# Reading a Binding Site: An Antibody Fv on a Bacterial Smr Domain

The target is a bacterial Smr domain-containing protein, and the binder is an antibody Fv, a heavy (H:) and a light (L:) variable domain. The structures are computed models, and the effects of the mutations were determined computationally, from scores of the modelled interface, not measured by experiment.

Target sequence: MMNCPVCGNPTNPSRSTCEFCNEPLGKRPAKSKNKPLLRTINIKENLPTATEARERMRKEIQSARQAKIRVIKLIHGYGSSGKGGVLRQKLRHSLRKMEKAGEVEHVMIGEEFHLESEDGRFFLKRYPELTSDSDYNHNNPGITLIALS

Starting Fv, heavy and light chains: VH: EVQLQESGPSLVKPSQTLSLTCSVTGDSITRDNWSWIRKFPGNKLEYMGYISENGGTYYHPSLKSRISITRDTSKNQYYLQLNSVTTEDTATYYCASANFDVWGAGTTVTVSS VL: DIVLTQSPATLSVTPGDSVSLSCRASQSVDFVLHWYQQKSHESPRLLIKYADQSVSGIPSRFSGSGSGTDFTLSINSVETEDFGMYFCQQQYSSHPTFGGGTKLEIK

In silico complex, binder last:
């Protein structure tokens, strides 16, 4: 059931017109291909402390699960300011613990984002659209990918 | 639905800069990566490079000294500049989405004096 | 660069025939190979992605197979609108490359 966008009454979405106001119901619902696969989160923006970044990361993971997002690309940096290196180290450590605990399905560091690594083969066979991602095959140490489902 | 359209001059003189525009409708250019590809006479296709959703770029190594890809997010457009062109740059130029499932119509550029 | 060699260069067929087009890579590209059709005065159109996956809106007579270095595009019962150029393209490496193409023509 859906609510008619014109009159607001509940109506059967398989009908071509609303049974209450006779307005066209428009196009059929899009298939699941419209669900986003990947969400990119820049956790280093605004120069957070490691504690602030971990808290935001947990919130973003929860939000992504609720939105049925399948993969997060987390941008944490790796060294130009020192904070990037600290964020990388602390956040990757937390993510590996979450992976072991089953709180996330898989974790892949940006350096392994290619088909010659075990984690890369897992991610890219399951999510082949990631071969079009700008960080694919670039050995980017400033990112980590997180498979949620 | 996403649509791409190339625009720019059809004739450029040797040593000048080739400048092309790709206009994107149906999606924001900040939500994907966007590529330039060219097709030479004789049907040879060459990948030139892309601009990413956050503005980073990748260029084919053979073009890296001459190529620039930029964007204007307020116009939802991205651009190709190719410096110091020669007759060997004569080609049909295409813009395309990152996974190459959507292509522009192509624009033919002739480099000739 | 990864070289993609397509054969034959030209394939002459009668509508209703079934055909296979070959793409051979100079090194493994795993599953990351795509097939495109380009008709005269048109842009390329994606037909098959990731070696064997269908693309929405493409007739089911188009299918793909292969992995590693050897790939095949199959067209069952060629129709008159199928004549044109066919290209393979790898996205396995950070530097995508295209094959030289196969021309499918009526005869």
């Amino acid at each position: 059931m859906m609510n008619c966008p014109v009159c607001g009454n509940p109506t059967n979405p398989s009908r071509s017109t609303c049974e209450f106001c006779n307005e066209p119901l428009g196009k059929r619902p899009a298939k699941s291909k419209n669900k986003p696969l990947l969400r990119t989160i820049n956790i280093k923006e605004n120069l957070p402390t490691a504690t602030e970044a971990r808290e935001r990361m947990r919130k973003e993971i929860q939000s992504a699960r609720q939105a049925k997002i399948r993969v997060i690309k987390l941008i944490h940096g790796y060294g130009s300011s020192g904070k990037g290196g600290v964020l990388r180290q602390k956040l990757r450590h937390s993510l590996r613990k979450m992976e072991k605990a089953g709180e996330v399905e898989h974790v892949m560091i940006g350096e392994e984002f290619h088909l010659e690594s075990e984690d890369g083969r897992f991610f890219l066979k399951r999510y082949p659209e990631l071969t079009s991602d700008s960080d694919y095959n670039h050995n980017n140490p400033g990112i980590t990918l997180i498979a949620l489902s | 639905e996403v649509q791409l359209q190339e625009s720019g001059p059809s004739l450029v003189k040797p040593s000048q800069t080739l400048s092309l525009t790709c206009s994107v409708t149906g999606d924001s250019i900040t939500r994907d990566n966007w590529s330039w590809i060219r097709k030479f006479p004789g049907n040879k296709l060459e990948y030139m490079g892309y601009i990413s959703e956050n503005g980073g770029t990748y260029y084919h190594p053979s073009l890296k000294s001459r190529i620039s890809i930029t964007r204007d997010t307020s116009k939802n457009q991205y651009y190709l500049q190719l410096n110091s062109v020669t007759t060997e740059d004569t080609a049909t130029y295409y813009c395309a989405s990152a996974n190459f499932d959507v292509w522009g119509a192509g624009t033919t550029v002739t480099v000739s004096s | 660069d990864i070289v993609l060699t397509q054969s034959p260069a030209t394939l002459s067929v009668t509508p209703g025939d079934s055909v296979s087009l070959s793409c051979r890579a100079s090194q493994s590209v795993d599953f990351v190979l795509h097939w495109y059709q380009q008709k005269s005065h048109e842009s390329p159109r994606l037909l098959i992605k990731y070696a064997d996956q269908s693309v929405s809106g493409i007739p089911s007579r188009f299918s793909g197979s292969g992995s590693g270095t050897d790939f095949t595009l199959s067209i069952n019962s060629v129709e008159t609108e199928d004549f044109g150029m066919y290209f393979c393209q790898q996205q396995y490496s950070s530097h995508p490359t295209f094959g030289g193409g196969t021309k499918l023509e009526i005869k």

Residues are numbered sequentially along each chain, not by an antibody scheme. Names without a prefix belong to the target.

In the starting model, the light chain covers much of a helical surface. L:Asp30 forms a salt bridge with Arg121, and L:Phe31 rests in a patch made by Leu115, Leu124, Lys125 and Pro128. L:Val32 sits against Thr131. L:Tyr50 packs against Pro128 and hydrogen-bonds to its backbone. L:Gln91 hydrogen-bonds to Ser132, while L:Tyr92 packs on Leu115, hydrogen-bonds to Glu116, and uses its own backbone to bond Tyr136 and Asn137.

The heavy chain reaches the neighboring loop. H:Asn33 hydrogen-bonds to the backbone of Ser132, H:Tyr50 packs on Ser134, and H:Glu53 lies close to Asp133, a pairing of like charges. This design is the first template, the version each new candidate is built from and compared with.

## L:Asp30Glu, L:Gln53Glu and L:Ser94Asn

Three light-chain mutations arrive together. L:Asp30 holds the salt bridge with Arg121, L:Gln53 grazes Pro128, and L:Ser94 lightly meets Asn137 and His138. The first mutation lengthens an acid, the second turns a neutral amide into an acid, and the third swaps a small hydroxyl for a larger amide.

The calculation strongly disfavors this candidate, and the template stays. No reliable interface model emerges, so there are no new contacts to read. The longer acid or the added negative charge may be at fault, but the three effects cannot be separated here.

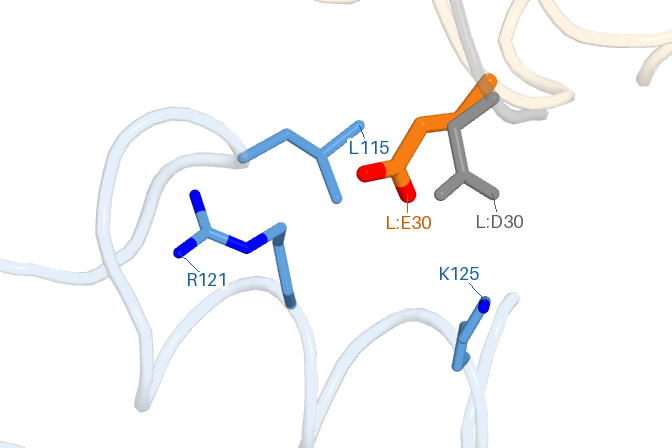
L:Asp30Glu beside Leu115, Arg121 and Lys125, with the old side chain in gray, the new one in orange and target residues in blue. Here and below, any dashes link polar atoms that lie close in one sampled model; a bond that most other predictions lack is treated as absent in the text.

## H:Asn33Ser

H:Asn33, in the first heavy-chain loop, hydrogen-bonds through its side chain to the backbone of Ser132. Serine is also polar, but shorter.

This mutation is predicted to impair binding, and the template is kept. The variant has no dependable pose. The likely reason is reach: serine may be too short to replace the asparagine's bond.

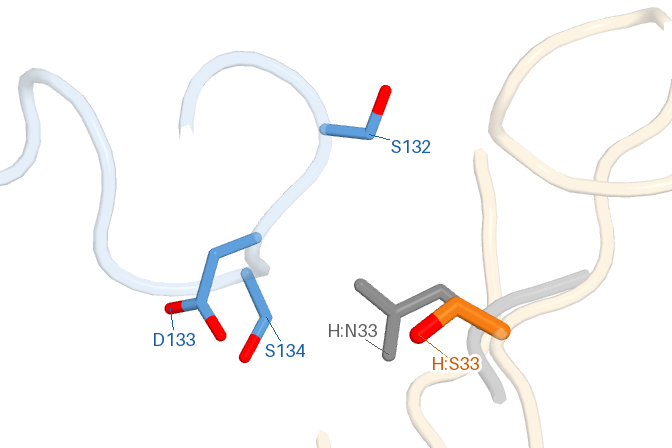
H:Asn33Ser near Ser132, Asp133 and Ser134, with the variant laid onto the earlier design's pose.

## H:Tyr58Phe, H:Asn99Gly and L:Ser94Gly

H:Tyr58 has no steady contact with the target. H:Asn99, in the third heavy-chain loop, brushes Ser132, and L:Ser94 lightly meets Asn137 and His138. The mutations remove one hydroxyl and two whole side chains.

The modelled interface deteriorates greatly, so the template does not change. Its geometry cannot be read with confidence. All three mutations strip away polar groups, which may contribute, though no single change can be blamed.

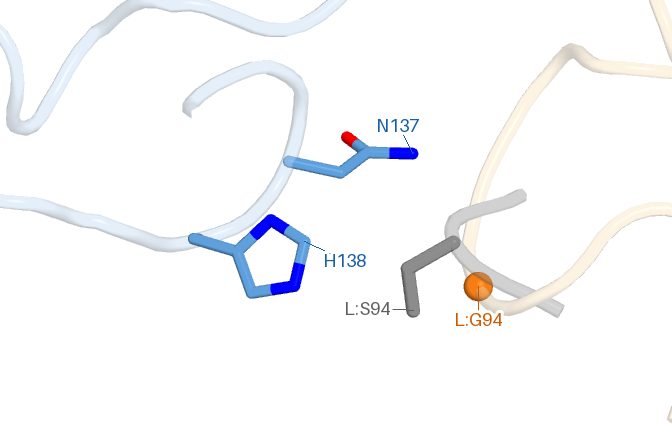
L:Ser94Gly near Asn137 and His138, with the variant laid onto the earlier design's pose.

## L:Ser94Asn

Here the serine-to-asparagine change at L:94 is tried alone. The old serine, in the third light-chain loop, makes only slight contact with Asn137 and His138.

Predicted affinity is higher, and this candidate becomes the new template. L:Asn94 now hydrogen-bonds to His138, and the pose shifts. The larger, polar amide probably suits this polar part of the target better than the small serine does.

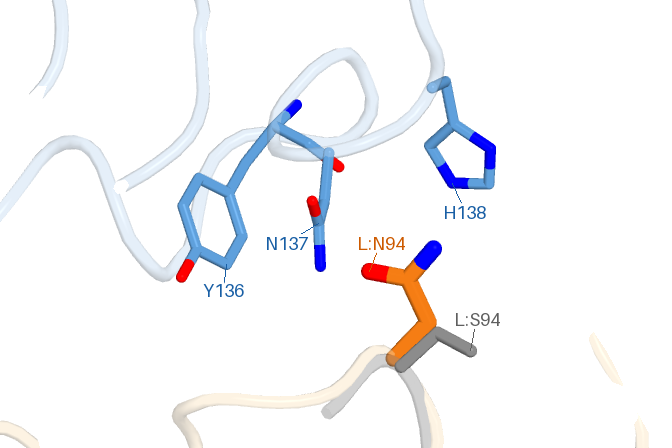
L:Ser94Asn near Tyr136, Asn137 and His138, with the old binder laid onto the new pose.

## H:Arg31Asn, L:Ser93Pro and L:Asn94Asp

H:Arg31 lightly touches Asn34, a target residue far from the main site in sequence. L:Ser93 grazes Asn137, and L:Asn94 holds the hydrogen bond to His138. The mutations replace a positive charge with an amide, a serine with a rigid proline, and an amide with an acid.

Binding is predicted to be far weaker, and the template remains. Without a trustworthy pose, the fate of the His138 bond is unknown. Proline may disturb the loop's shape, but the combination leaves the cause open.

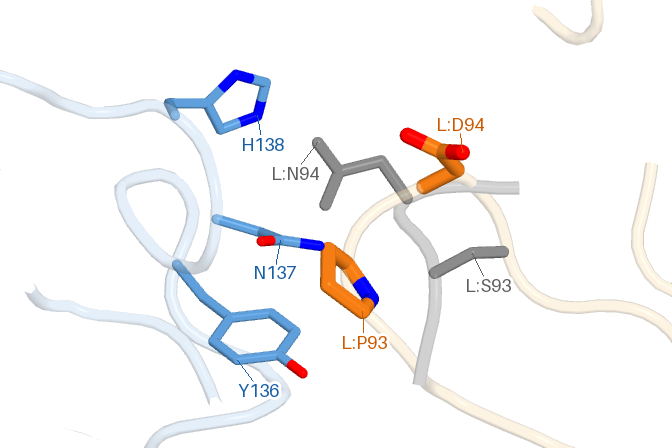
L:Asn94Asp and L:Ser93Pro near Tyr136, Asn137 and His138, with the variant laid onto the earlier design's pose.

## L:Gln91Lys

L:Gln91 sits in the third light-chain loop, where its side chain hydrogen-bonds to Ser132. Lysine is longer and positively charged.

The calculation sees essentially no difference, so the mutation is not carried forward. The pose moves, yet L:Lys91 still hydrogen-bonds to Ser132. Both side chains are polar and can bond to a serine, which plausibly explains the tie.

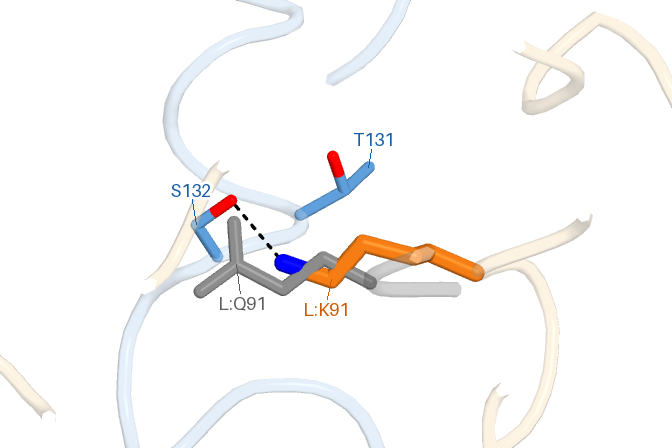
L:Gln91Lys near Thr131 and Ser132.

## H:Tyr58Asp

H:Tyr58 lies in the second heavy-chain loop region, without steady target contact. Aspartate replaces its large aromatic ring with a small, negatively charged group.

Predicted affinity is lower, and the template stands. The new residue also has no steady contact, although the pose shifts. Direct contacts therefore don't explain the loss; an indirect effect on the binder's own packing is possible.

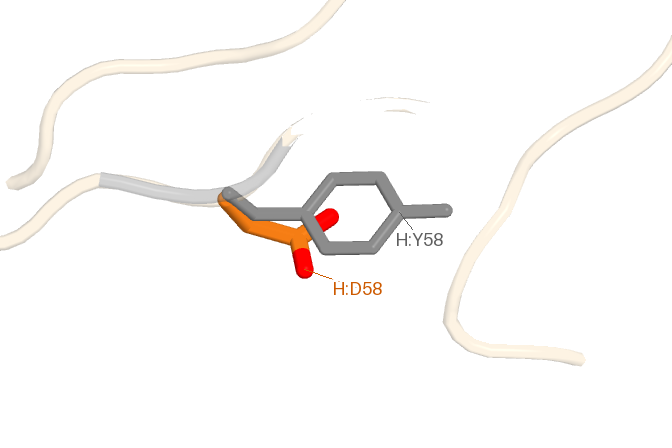
H:Tyr58Asp, with the old binder laid onto the new pose and no target residue close enough to be drawn.

## L:Gln53Glu

This mutation, seen earlier in a group, is now tested alone. L:Gln53 sits in the second light-chain loop and lightly touches Pro128. Glutamate is similar in size but carries a negative charge.

The mutation is strongly disfavored by the calculation, and the template is retained. The variant gives no pose solid enough to interpret. Since size hardly changes, the added charge is the likelier problem.

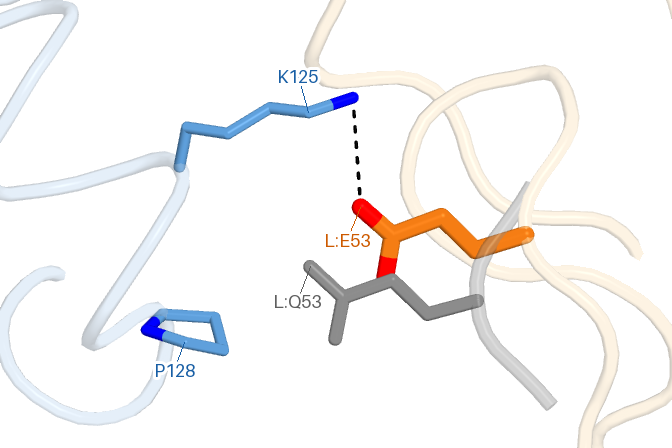
L:Gln53Glu near Lys125 and Pro128.

## H:Asp27Asn

H:Asp27 is in the first heavy-chain loop and has no steady contact with the target. Asparagine keeps much the same shape but removes the negative charge.

The modelled interface deteriorates, and the mutation is dropped. The pose shifts, but position 27 still makes no steady contact. The contacts offer no explanation; the lost charge may matter within the antibody itself.

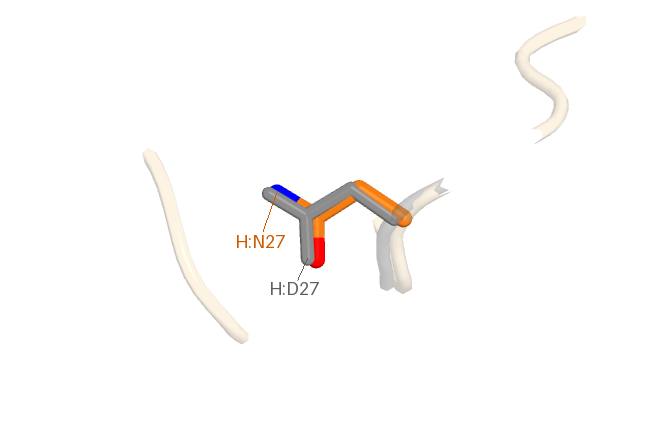
H:Asp27Asn, with the old binder laid onto the new pose and no target residue close enough to be drawn.

## L:Ser93Arg

L:Ser93 lightly touches Asn137. Arginine puts a long, positively charged side chain in place of a very small one.

Binding is predicted to suffer badly, and the template is unchanged. In the shifted pose, L:Arg93 makes no more than the same light contact with Asn137. The extra bulk and charge apparently bring no compensating interaction.

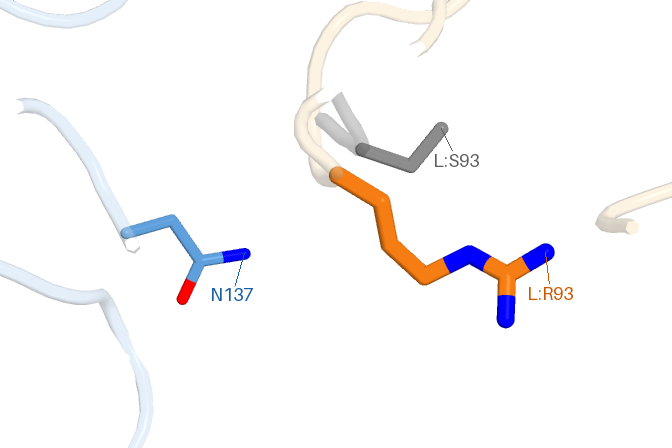
L:Ser93Arg near Asn137.

## H:Asn99His, L:Tyr50Phe and L:Pro96Ile

H:Asn99 brushes Ser132. L:Tyr50 packs on Pro128 in the current template, and L:Pro96 has no steady target contact. The mutations bring in an imidazole ring, remove a tyrosine hydroxyl, and exchange proline for a flexible aliphatic residue.

The calculation favors this candidate, which becomes the new template with all three mutations. H:His99 packs on Glu129 and Ser132 and hydrogen-bonds to Ser132. L:Phe50 packs on Pro128 and Glu129, while L:Ile96 stays out of steady contact. The pose also shifts, and the unchanged L:Lys49 gains a salt bridge with Glu129. The fuller contact around Glu129 is a reasonable explanation, but the gain belongs to the set, not to any one member.

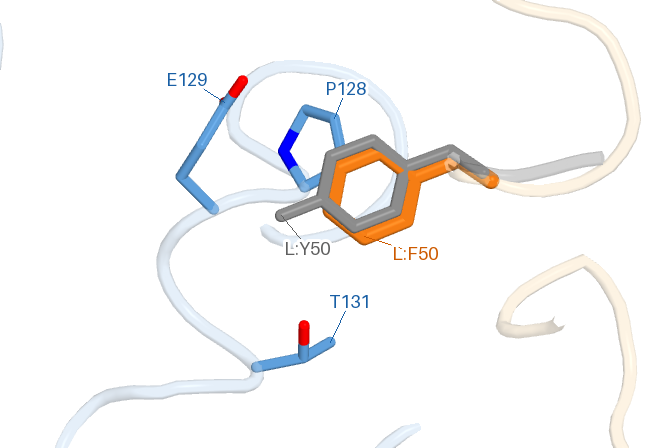
L:Tyr50Phe near Pro128, Glu129 and Thr131, with the old binder laid onto the new pose.

## L:Tyr92Met

L:Tyr92 packs on Leu115, hydrogen-bonds to Glu116, and bonds Tyr136 and Asn137 through its backbone. Methionine is hydrophobic and flexible, with neither ring nor hydroxyl.

Predicted affinity falls sharply, and the template holds. L:Met92 keeps the Leu115 packing and the backbone bonds, but the Glu116 bond is gone. The pose shifts too, and L:Gln91 trades its bond to Ser132 for one to the backbone of Thr131. Losing the tyrosine's polar group is the plainest likely cause.

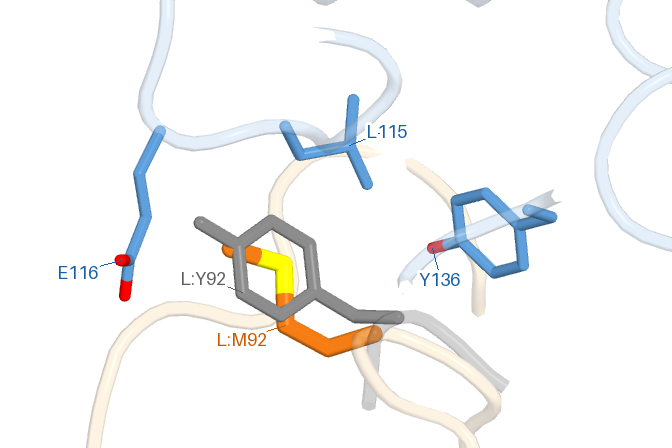
L:Tyr92Met near Leu115, Glu116 and Tyr136, with the old binder laid onto the new pose.

## L:Asn94Pro

L:Asn94 hydrogen-bonds to His138. Proline removes the amide and adds a compact, rigid ring.

The change is predicted to impair binding, so asparagine stays in the template. L:Pro94 packs on Asn137 and His138 in a shifted pose, but the hydrogen bond is lost. Packing alone seems a poor substitute for a polar partner here.

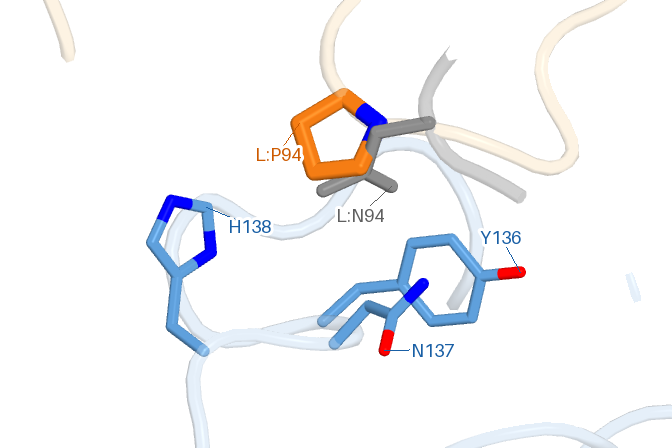
L:Asn94Pro near Tyr136, Asn137 and His138.

## H:Tyr50Phe, H:Ser52Lys and L:Asn94Ser

In the current pose, H:Tyr50 lightly touches Ser134 and His138, H:Ser52 brushes Ser134, and L:Asn94 bonds to His138. The mutations remove a hydroxyl, add a long positive side chain, and return L:94 to serine.

The modelled interface is much worse, and the template is kept. H:Phe50 loses steady contact, while H:Lys52 packs on Ser134. L:Ser94 makes only light contact with Tyr136, Asn137 and His138. The pose shifts, and H:Glu53 is no longer close to Asp133. The missing His138 bond may contribute, but the three effects remain entangled.

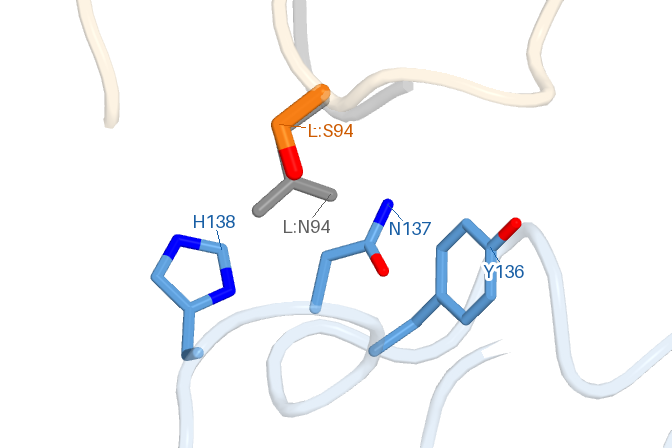
L:Asn94Ser near Tyr136, Asn137 and His138, with the old binder laid onto the new pose.

## H:Gly26Tyr

H:Gly26 lies in the first heavy-chain loop and has no steady target contact. Tyrosine adds a large aromatic side chain.

The prediction is a near tie, and glycine remains in the template. H:Tyr26 finds no steady contact either. The pose shifts and the closeness of H:Glu53 to Asp133 disappears, yet no clear benefit follows. A side chain that misses the target plausibly has little to add.

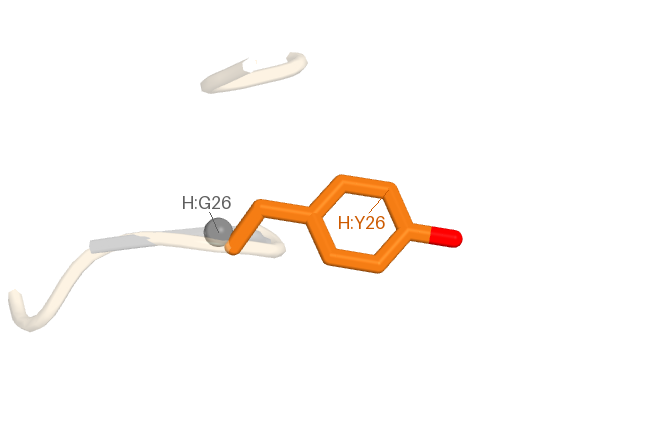
H:Gly26Tyr, with the old binder laid onto the new pose and no target residue close enough to be drawn.

## H:Gly26Arg, H:Glu53Asp and L:Phe31Tyr

H:Gly26 has no steady contact, H:Glu53 sits near the like-charged Asp133, and L:Phe31 packs on Leu115, Leu124, Lys125 and Pro128. The mutations add a positive charge, shorten an acid, and put a hydroxyl on the phenylalanine ring.

The calculation rates this candidate far below the template, which is unchanged. The model gives no dependable view of the new contacts. A hydroxyl may sit poorly in the largely hydrophobic patch around L:Phe31, but the other two mutations could equally matter.

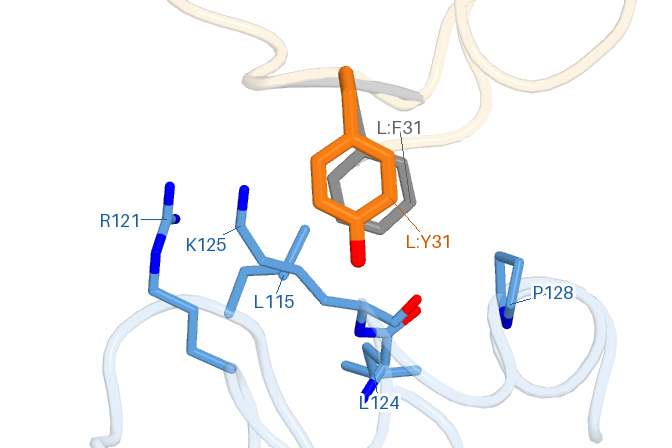
L:Phe31Tyr near Leu115, Arg121, Leu124, Lys125 and Pro128, with the variant laid onto the earlier design's pose.

## The final design

The best design is the template carrying L:Ser94Asn, H:Asn99His, L:Tyr50Phe and L:Pro96Ile. It is predicted to bind far better than the starting Fv, though confidence in its modelled interface is only moderate.

Final Fv, heavy and light chains: VH: EVQLQESGPSLVKPSQTLSLTCSVTGDSITRDNWSWIRKFPGNKLEYMGYISENGGTYYHPSLKSRISITRDTSKNQYYLQLNSVTTEDTATYYCASAHFDVWGAGTTVTVSS VL: DIVLTQSPATLSVTPGDSVSLSCRASQSVDFVLHWYQQKSHESPRLLIKFADQSVSGIPSRFSGSGSGTDFTLSINSVETEDFGMYFCQQQYSNHITFGGGTKLEIK

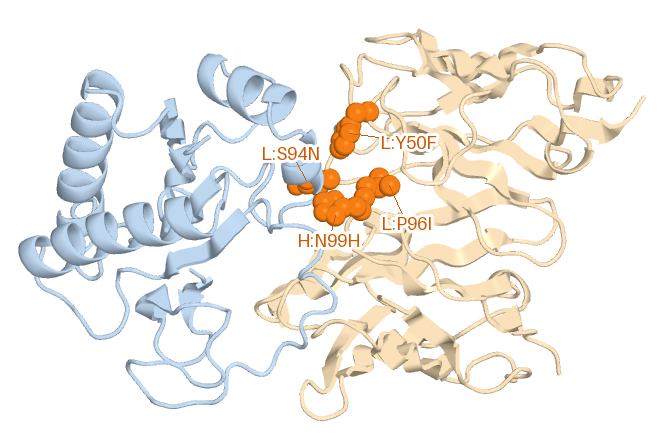
The whole final complex, with the target in pale blue, the binder in pale orange, and the side chains that differ from the start as orange spheres.

## What this target wants from a binder

The predictions favor a light chain that combines hydrophobic packing with well-placed polar groups. L:Phe31 fills the patch around Leu115, Leu124 and Pro128, and L:Asp30 pairs with Arg121. Their replacements were tried only in groups, so keeping both is cautious advice, not a proven requirement.

The clearest lessons come from mutations tested alone. Position L:92 favors tyrosine over methionine, joining packing on Leu115 to a hydrogen bond with Glu116. Position L:94 favors asparagine, which can bond His138; serine and proline both look weaker. L:91 suits a polar side chain that reaches Ser132, and glutamine and lysine serve about equally. H:33 favors asparagine over the shorter serine.

Around Pro128 and Glu129, phenylalanine at L:50, histidine at H:99 and the lysine at L:49 form a favorable group, though their separate contributions are unknown.

The predictions advise against a negative charge at L:53 and a bulky arginine at L:93. They also advise care away from the contact surface: H:Asp27 and H:Tyr58 make no steady contact with the target, yet the single mutations tried there are predicted to weaken binding.